A histidine on a surface loop of the target, a SinR-like protein from Enterobacterales, lay within reach of several residues of the starting nanobody's CDR3. Beside it were an acidic glutamate, a hydrophobic patch lined with tryptophans and a second, largely polar loop. All structures were computed, and each reported effect rests on a model's assessment of the interface rather than on measurement.

Target sequence: MARYIITYDLVNRKDYGPLIERIKKYRKWAHPLESVWIVMTDDSATKIRDDLKNCLDNDDKVLVMKTTQGASWSGLNNNVSEWIKNNPAS

Starting nanobody: EVQLVESGGGLVQPGGSLRLSCAASGVTGRITLMGWFRQAPGKGREFVATHSDITGTERTNYADSVKGRFTISRDNAGNSVYLQMNSLRAEDTAVYYCLFHVFYSGVGRADVSYWGQGTQVTVSS

Predicted starting complex, target first:
């Protein structure tokens, strides 16, 4: 499994519940910031983007990026911090 | 436990007004969206209005069918949302549901959507 960062900018913000529920379907995920998720999946970045687009409006923006191992953070809660440590990039 | 309590529905003549209220209790996360959706008989649930504050960016959105007639607002404490409905039409007849999105940073637990039980609005000539 690879590790991806997902971030979005939602414009109309009518109901983004379906987007959230779609991201939660990944087997391993963390939600460190309001518009930022980290997921572990065997899916490609393109597949992730395509699946999320089904939950987005035309003017919403989404970025999916595979991470390397290096990470640094400040101000995240402890369980998110432990999750990142326990789910290294492969 | 989060509870949403809706009020203000009822029967009104065309051209009349109603004000819907939805109060949340037990919220411990950050409320990022409050809004109203409606469902007429035999139809899917449709968007009416939202007020959101995601990452410090506030936005208000209305369905085209209600712009200029409906106004969404919230109290300063941020736990209640209102929908002022003016110039009501027969087409506005529906069950109106409030929606809150709450952000929780974490793993295995994340943003939660909370829906009210709905309040009936009937616009009858």
């Amino acid at each position: 499994m690879a590790r991806y960062i997902i971030t979005y900018d939602l414009v109309n913000r009518k109901d983004y519940g379906p987007l959230i529920e779609r991201i939660k379907k990944y087997r391993k995920w963390a939600h460190p910031l309001e518009s930022v998720w980290i997921v572990m999946t065997d899916d490609s970045a393109t597949k992730i983007r395509d699946d999320l687009k089904n939950c987005l409006d035309n003017d919403d923006k989404v970025l999916v990026m595979k991470t390397t191992q290096g990470a640094s953070w400040s101000g995240l809660n402890n369980n998110v911090s432990e999750w990142i440590k326990n789910n290294p990039a492969s | 436990e989060v509870q949403l309590v809706e009020s203000g529905g009822g029967l009104v003549q065309p051209g009349g007004s109603l004000r819907l209220s939805c109060a949340a209790s037990g919220v411990t996360g950050r409320i990022t969206l409050m809004g109203w959706f409606r469902q007429a008989p035999g139809k899917g649930r449709e968007f009416v209005a939202t007020h959101s504050d995601i990452t410090g960016t506030e936005r208000t959105n209305y369905a085209d069918s209600v712009k200029g007639r409906f106004t969404i607002s919230r109290d300063n404490a941020g736990n209640s949302v209102y929908l002022q409905m003016n110039s009501l039409r027969a087409e506005d007849t529906a069950v109106y549901y409030c929606l809150f999105h709450v952000f929780y940073s974490g793993v295995g637990r994340a943003d939660v959507s909370y829906w009210g039980q709905g309040t009936q609005v009937t616009v009858s000539s």

Numbering is sequential along each chain, not an antibody scheme, and residues belong to the binder unless assigned to the target. The starting design was the initial running best.

Gly106 to Val left the nanobody a far weaker predicted binder. This CDR3 glycine had formed a backbone-to-backbone hydrogen bond with target His31, and the variant could not be placed reliably on the target. A branched side chain may have crowded that close approach or restricted the loop's backbone.

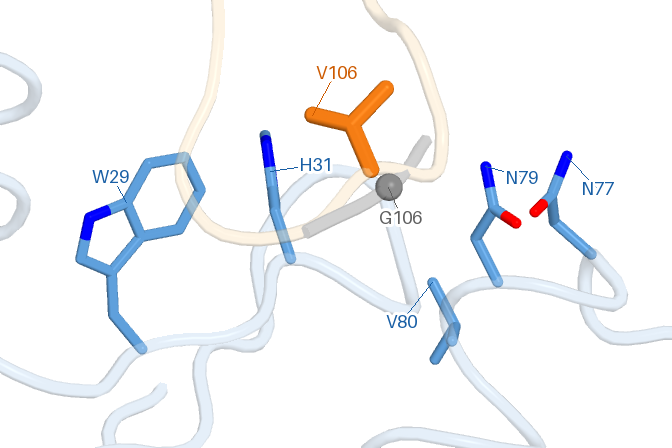
Gly106 to Val near target Trp29, His31 and Asn77, with the old side chain gray, the new one orange and target residues blue. The close-ups each come from a single predicted structure, whose polar contacts are dashed; the description keeps to bonds found in a majority of the models.

Relative to the running best, Ser105 to Gly with Arg109 to Ser, both in CDR3, did not appreciably alter the predicted association. Position 105 lost its hydrogen bonds to the backbone of target His31 and Pro32 but kept its own backbone bond to target Asn77. Arg109 had only grazed target Trp29, and serine made no lasting contact. Neither mutation was retained.

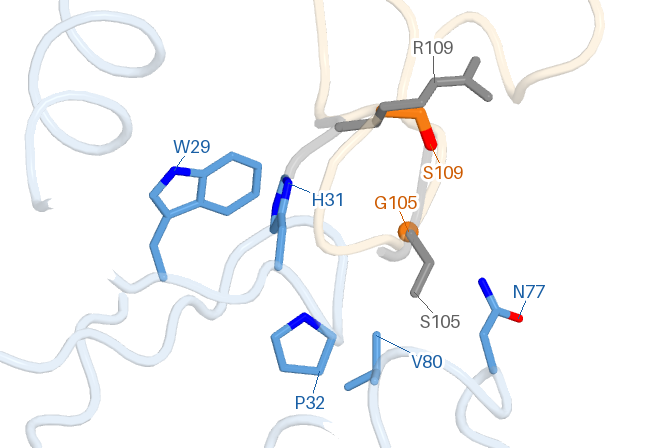
Ser105 to Gly and Arg109 to Ser near target Trp29, His31, Pro32 and Asn77.

Once Leu33 to Met in CDR1 and Thr55 to Asn in CDR2 were made, the modelled interaction was greatly strengthened. Leucine had rested on target Arg13 and Tyr16, whereas methionine lay against target Asn12. Asn55 kept the backbone bond to target Glu34 and added a hydrogen bond to target Ser35. Thr50 and Ser52 also gained bonds to target Asn12, Phe47 moved from target Lys14 to Arg13, and Thr32 lost its bond to target Tyr16. This rearranged fit may explain the gain, which could not be divided between the mutations. The variant became the running best.

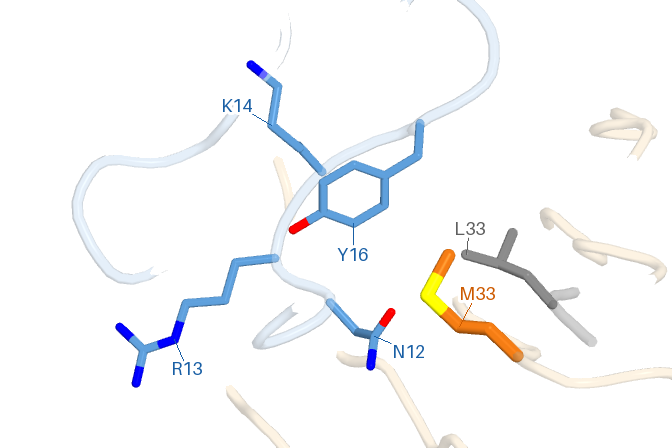
Leu33 to Met beside target Asn12, Arg13, Lys14 and Tyr16.

Swapped into the running best, Ile54 to Tyr impaired predicted binding. Both side chains merely brushed the target from CDR2, but with tyrosine, Asn55 lost its bond to target Ser35 and His101 its packing on target Ile20. In this setting the ring seemed to disturb other contacts without adding a firm one.

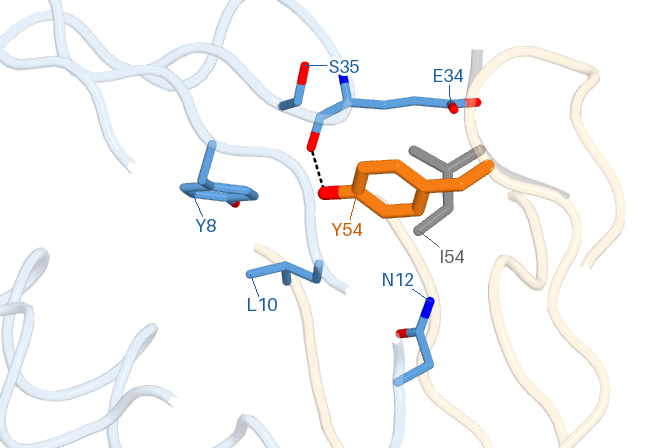
Ile54 to Tyr near target Leu10, Asn12, Glu34 and Ser35.

Asp53 to Val in CDR2 left a stronger predicted binder and was carried forward. Either residue made only glancing contact with target Glu34, and Ser113 lost a bond to the backbone of target Gly17, so the contacts did not explain the gain. Removing a negative charge near that glutamate may have eased repulsion.

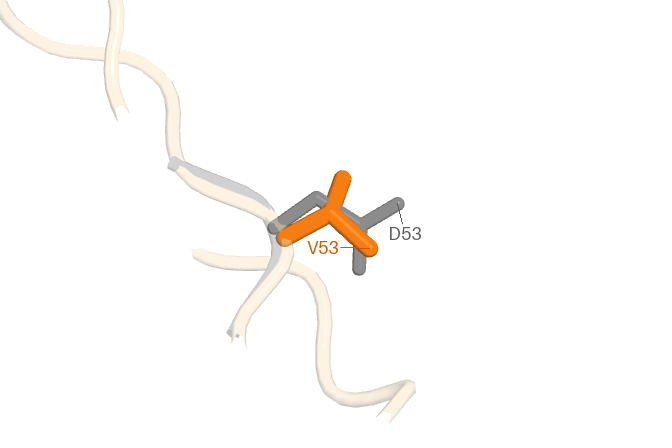
Asp53 to Val, with no target residue close enough to be drawn.

Relative to the updated running best, Ile54 to Tyr weakened the computed association. The ring now packed against target Glu34, which isoleucine had only skimmed, and Ser113 regained its bond to target Gly17. These additions gave no explanation for the decline.

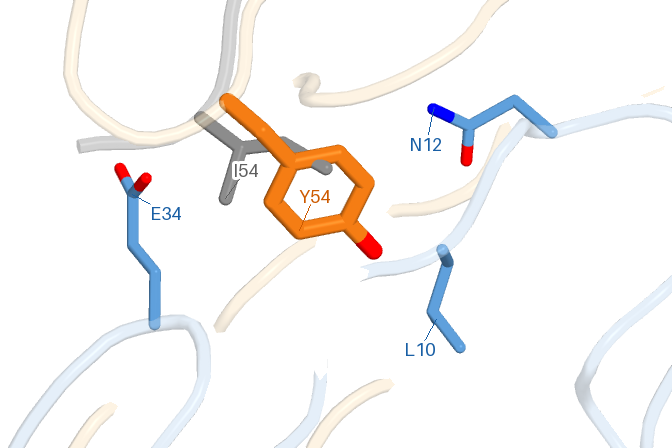
Ile54 to Tyr near target Leu10, Asn12 and Glu34.

Once Glu58 to Ser in CDR2 and Ser105 to Gly were made, the predicted interaction was undermined. Position 58 had no persistent target contact in either form, while Gly105 gave up the hydroxyl's bonds to the backbone of target His31 and Pro32. That loss was a plausible cause, but the same glycine had been tolerated earlier, so the accompanying mutation or the changed background probably mattered.

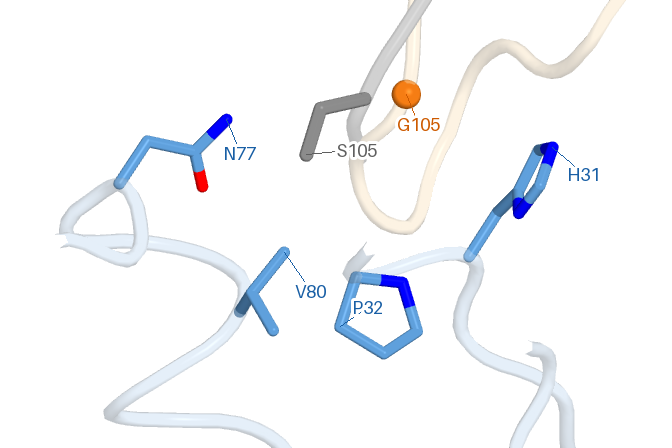
Ser105 to Gly near target His31, Pro32 and Asn77.

Swapped into the running best, Arg30 to Tyr severely impaired modelled binding. The CDR1 arginine had packed against target Glu34 and formed a salt bridge with it. A neutral tyrosine could not supply that charge pairing, which may be why no dependable binding arrangement emerged.

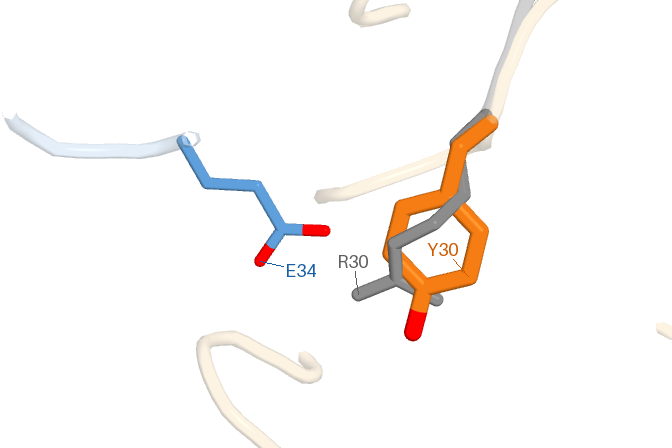
Arg30 to Tyr near target Glu34, with the variant superimposed on the earlier design's pose.

Arg59 to Asp left an about equally good predicted binder and was not adopted. The CDR2 arginine had formed a salt bridge with target Asp9 and a hydrogen bond to the backbone of target Leu10, while aspartate made no stable contact. Unlike the pairing at position 30, this salt bridge appeared dispensable.

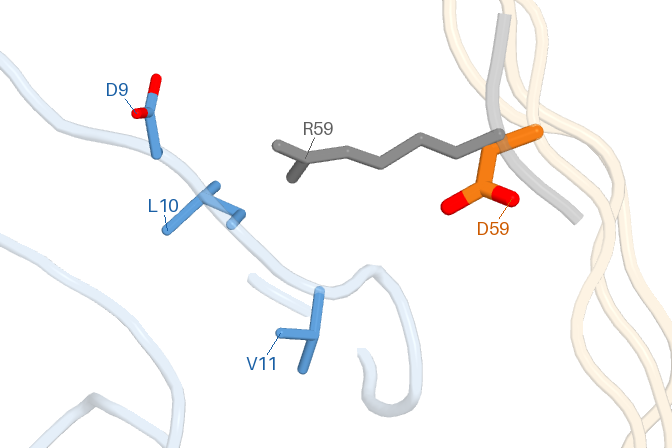
Arg59 to Asp near target Asp9, Leu10 and Val11.

Relative to the running best, Ser52 to Thr in CDR2 with Tyr104 to Phe in CDR3 greatly weakened the predicted association. Position 104 stayed at the fringe of target His31, but Thr52 lost serine's hydrogen bond to target Asn12. Met33 shifted from target Asn12 to Tyr16, and Arg30 and Thr32 no longer packed on target Glu34. Threonine's extra methyl may have unsettled the fit around the asparagine, although it was not tested alone.

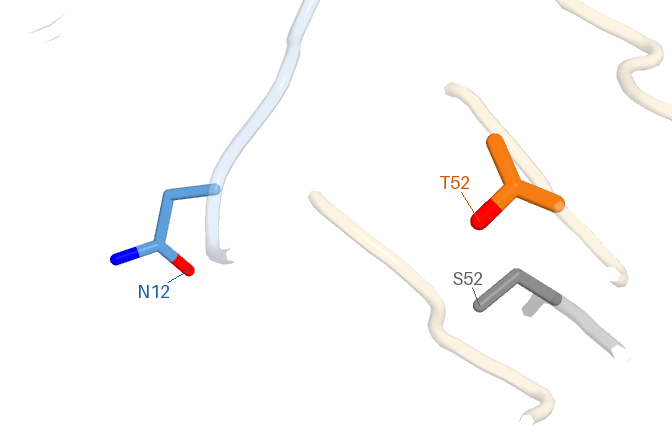
Ser52 to Thr beside target Asn12.

Once Met33 to Leu and Asn55 to Ser were made, the modelled interaction was badly undermined. Ser55 preserved the bonds to target Glu34 and Ser35. Leu33, however, returned to target Arg13 and Tyr16, Phe47 returned to target Lys14, and Thr50 lost its bond to target Asn12. This reversion toward the starting arrangement suggested, without proving, that the flexible, unbranched methionine supported the fit around target Asn12.

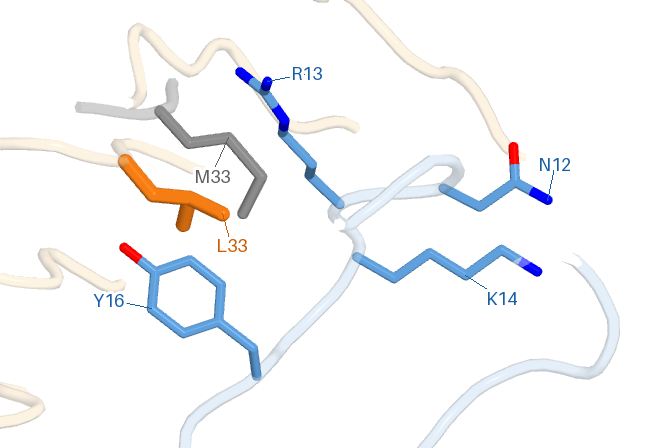
Met33 to Leu beside target Asn12, Arg13, Lys14 and Tyr16.

Swapped into the running best, His101 to Ile sharply impaired predicted binding. The CDR3 histidine had lain against target Tyr16 and Ile20, and the variant's position on the target became uncertain. Hydrophobicity alone evidently did not suffice, perhaps because this spot suited a flat, polar ring.

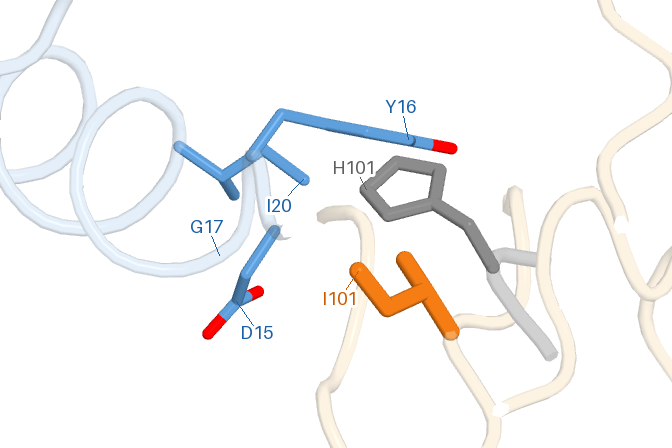
His101 to Ile near target Asp15, Tyr16, Gly17 and Ile20.

Leu99 to Arg with Asp111 to Tyr, both in CDR3, left a far weaker predicted binder. Leu99 had packed on target Asp15, while Asp111 had packed on target Ile20 and hydrogen-bonded to target His31. No trustworthy complex was obtained, despite the chance for arginine to pair with target Asp15. Either larger side chain could have crowded the interface.

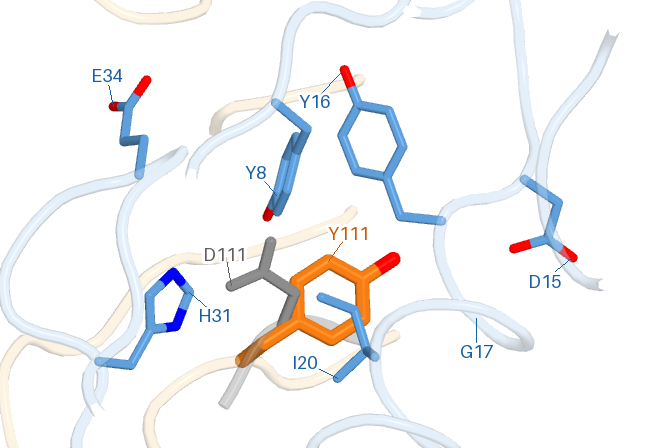
Asp111 to Tyr near target Tyr16, Ile20 and His31.

Relative to the running best, Thr32 to Val in CDR1 with Ile54 to Tyr strengthened the predicted association, and both were carried forward. Val32 packed on target Glu34 as threonine had, while Tyr54 now settled against target Asn12. Ser105 gained a bond to target Asn77 and Ser113 one to target Gly17, although Arg30 lost its packing on target Glu34. Tyr54 alone had been unfavorable in the same background, so valine made the difference, possibly by letting the ring sit differently. Whether valine would have helped without tyrosine was untested.

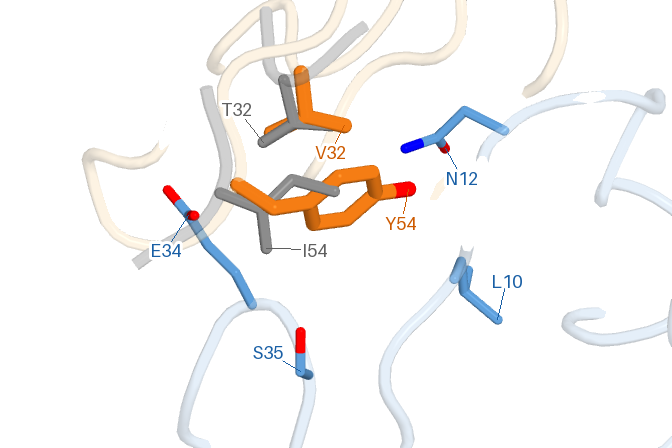
Ile54 to Tyr and Thr32 to Val near target Leu10, Asn12, Glu34 and Ser35.

Once Leu99 to Tyr and Phe103 to Trp were made in CDR3, the computed interaction was strongly undermined. Both kept their packing and added hydrogen bonds, Tyr99 to target Asp15 and the backbone of target Tyr16, and Trp103 to target His31. Meanwhile, framework Trp115 lost its bond to target Asp15, and Ser105 its bond to target Pro32. The larger rings may have gained contacts at their neighbors' expense.

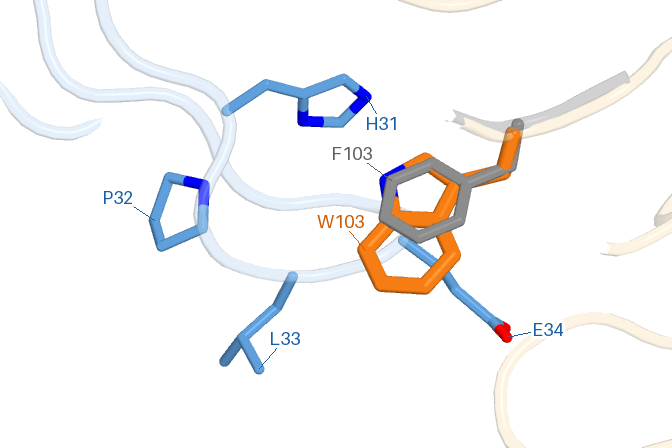
Phe103 to Trp beside target His31, Pro32, Leu33 and Glu34.

Swapped into the running best, Arg59 to Glu with Gly106 to Phe severely impaired predicted binding. The modelled complex was too uncertain to show what replaced the arginine's contacts with target Asp9 and Leu10, or the glycine's bond to target His31. Position 106 was the likelier cause, since valine there had been similarly damaging and an acid at position 59 had been tolerated.

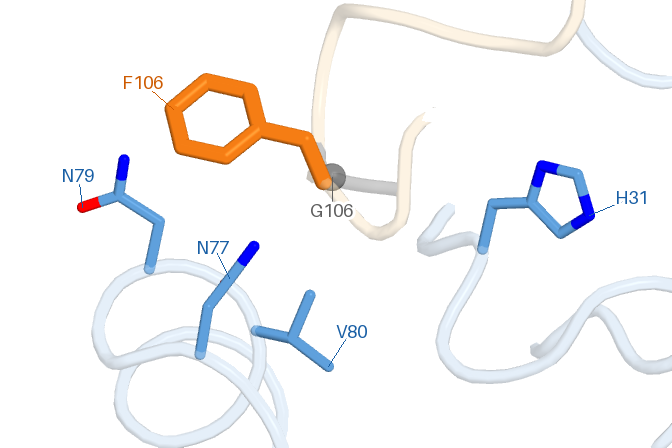
Gly106 to Phe near target His31, Asn77, Asn79 and Val80.

Leu99 to Trp left a much weaker predicted binder. Tryptophan kept the packing on target Asp15 and added a hydrogen bond to it, but Trp115 lost its own bond to that residue. Ser113 also let go of target Gly17, and Tyr54 moved from target Asn12 to Glu34. Every variant with a larger residue at position 99 had fared poorly, consistent with limited room there.

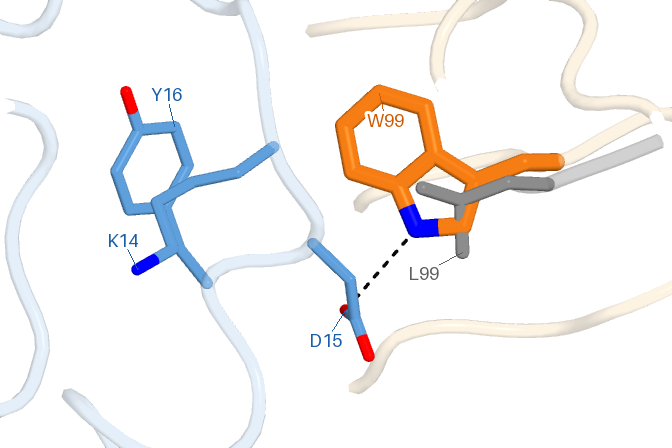
Leu99 to Trp near target Lys14, Asp15 and Tyr16.

The best design overall carried Thr32 to Val, Leu33 to Met, Asp53 to Val, Ile54 to Tyr and Thr55 to Asn. It was predicted to bind far better than the starting nanobody, with a confidently modelled interface.

Final nanobody: EVQLVESGGGLVQPGGSLRLSCAASGVTGRIVMMGWFRQAPGKGREFVATHSVYNGTERTNYADSVKGRFTISRDNAGNSVYLQMNSLRAEDTAVYYCLFHVFYSGVGRADVSYWGQGTQVTVSS

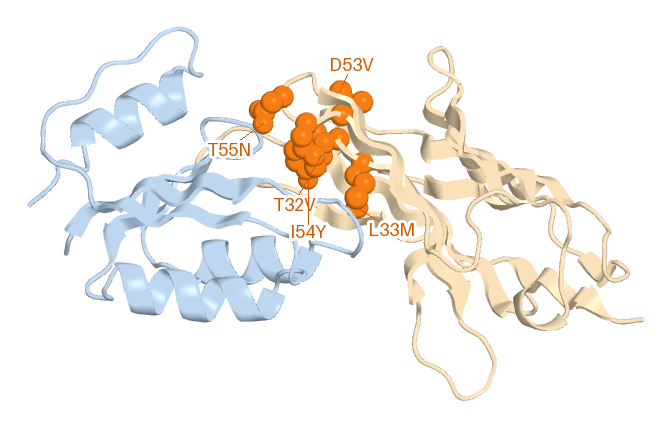
The whole final complex, with the target pale blue, the binder pale orange and side chains that differ from the start shown as orange spheres.

Taken together, the predictions favored a closely fitted CDR3, with glycine at 106 against the backbone of target His31, a histidine ring at 101 on target Tyr16 and Ile20, and a side chain no bulkier than leucine at 99 beside target Asp15. Phe103, Ser105 and Asp111 also surrounded target His31, though none was changed alone, and the untested Val107 and Ala110 covered the tryptophan-lined patch.

Near target Glu34, the models preferred a positive arginine at 30 and a neutral valine over aspartate at 53, while Asn55 bonded to target Glu34 and Ser35. Around target Asn12, they favored flexible Met33 and small, hydrogen-bonding Ser52, with Tyr54 acceptable only alongside Val32. Position 59 tolerated charge reversal. The predictions argued against added bulk at 99 or 106, loss of the charge at 30 or the ring at 101, and new hydrogen bonds that displaced existing ones.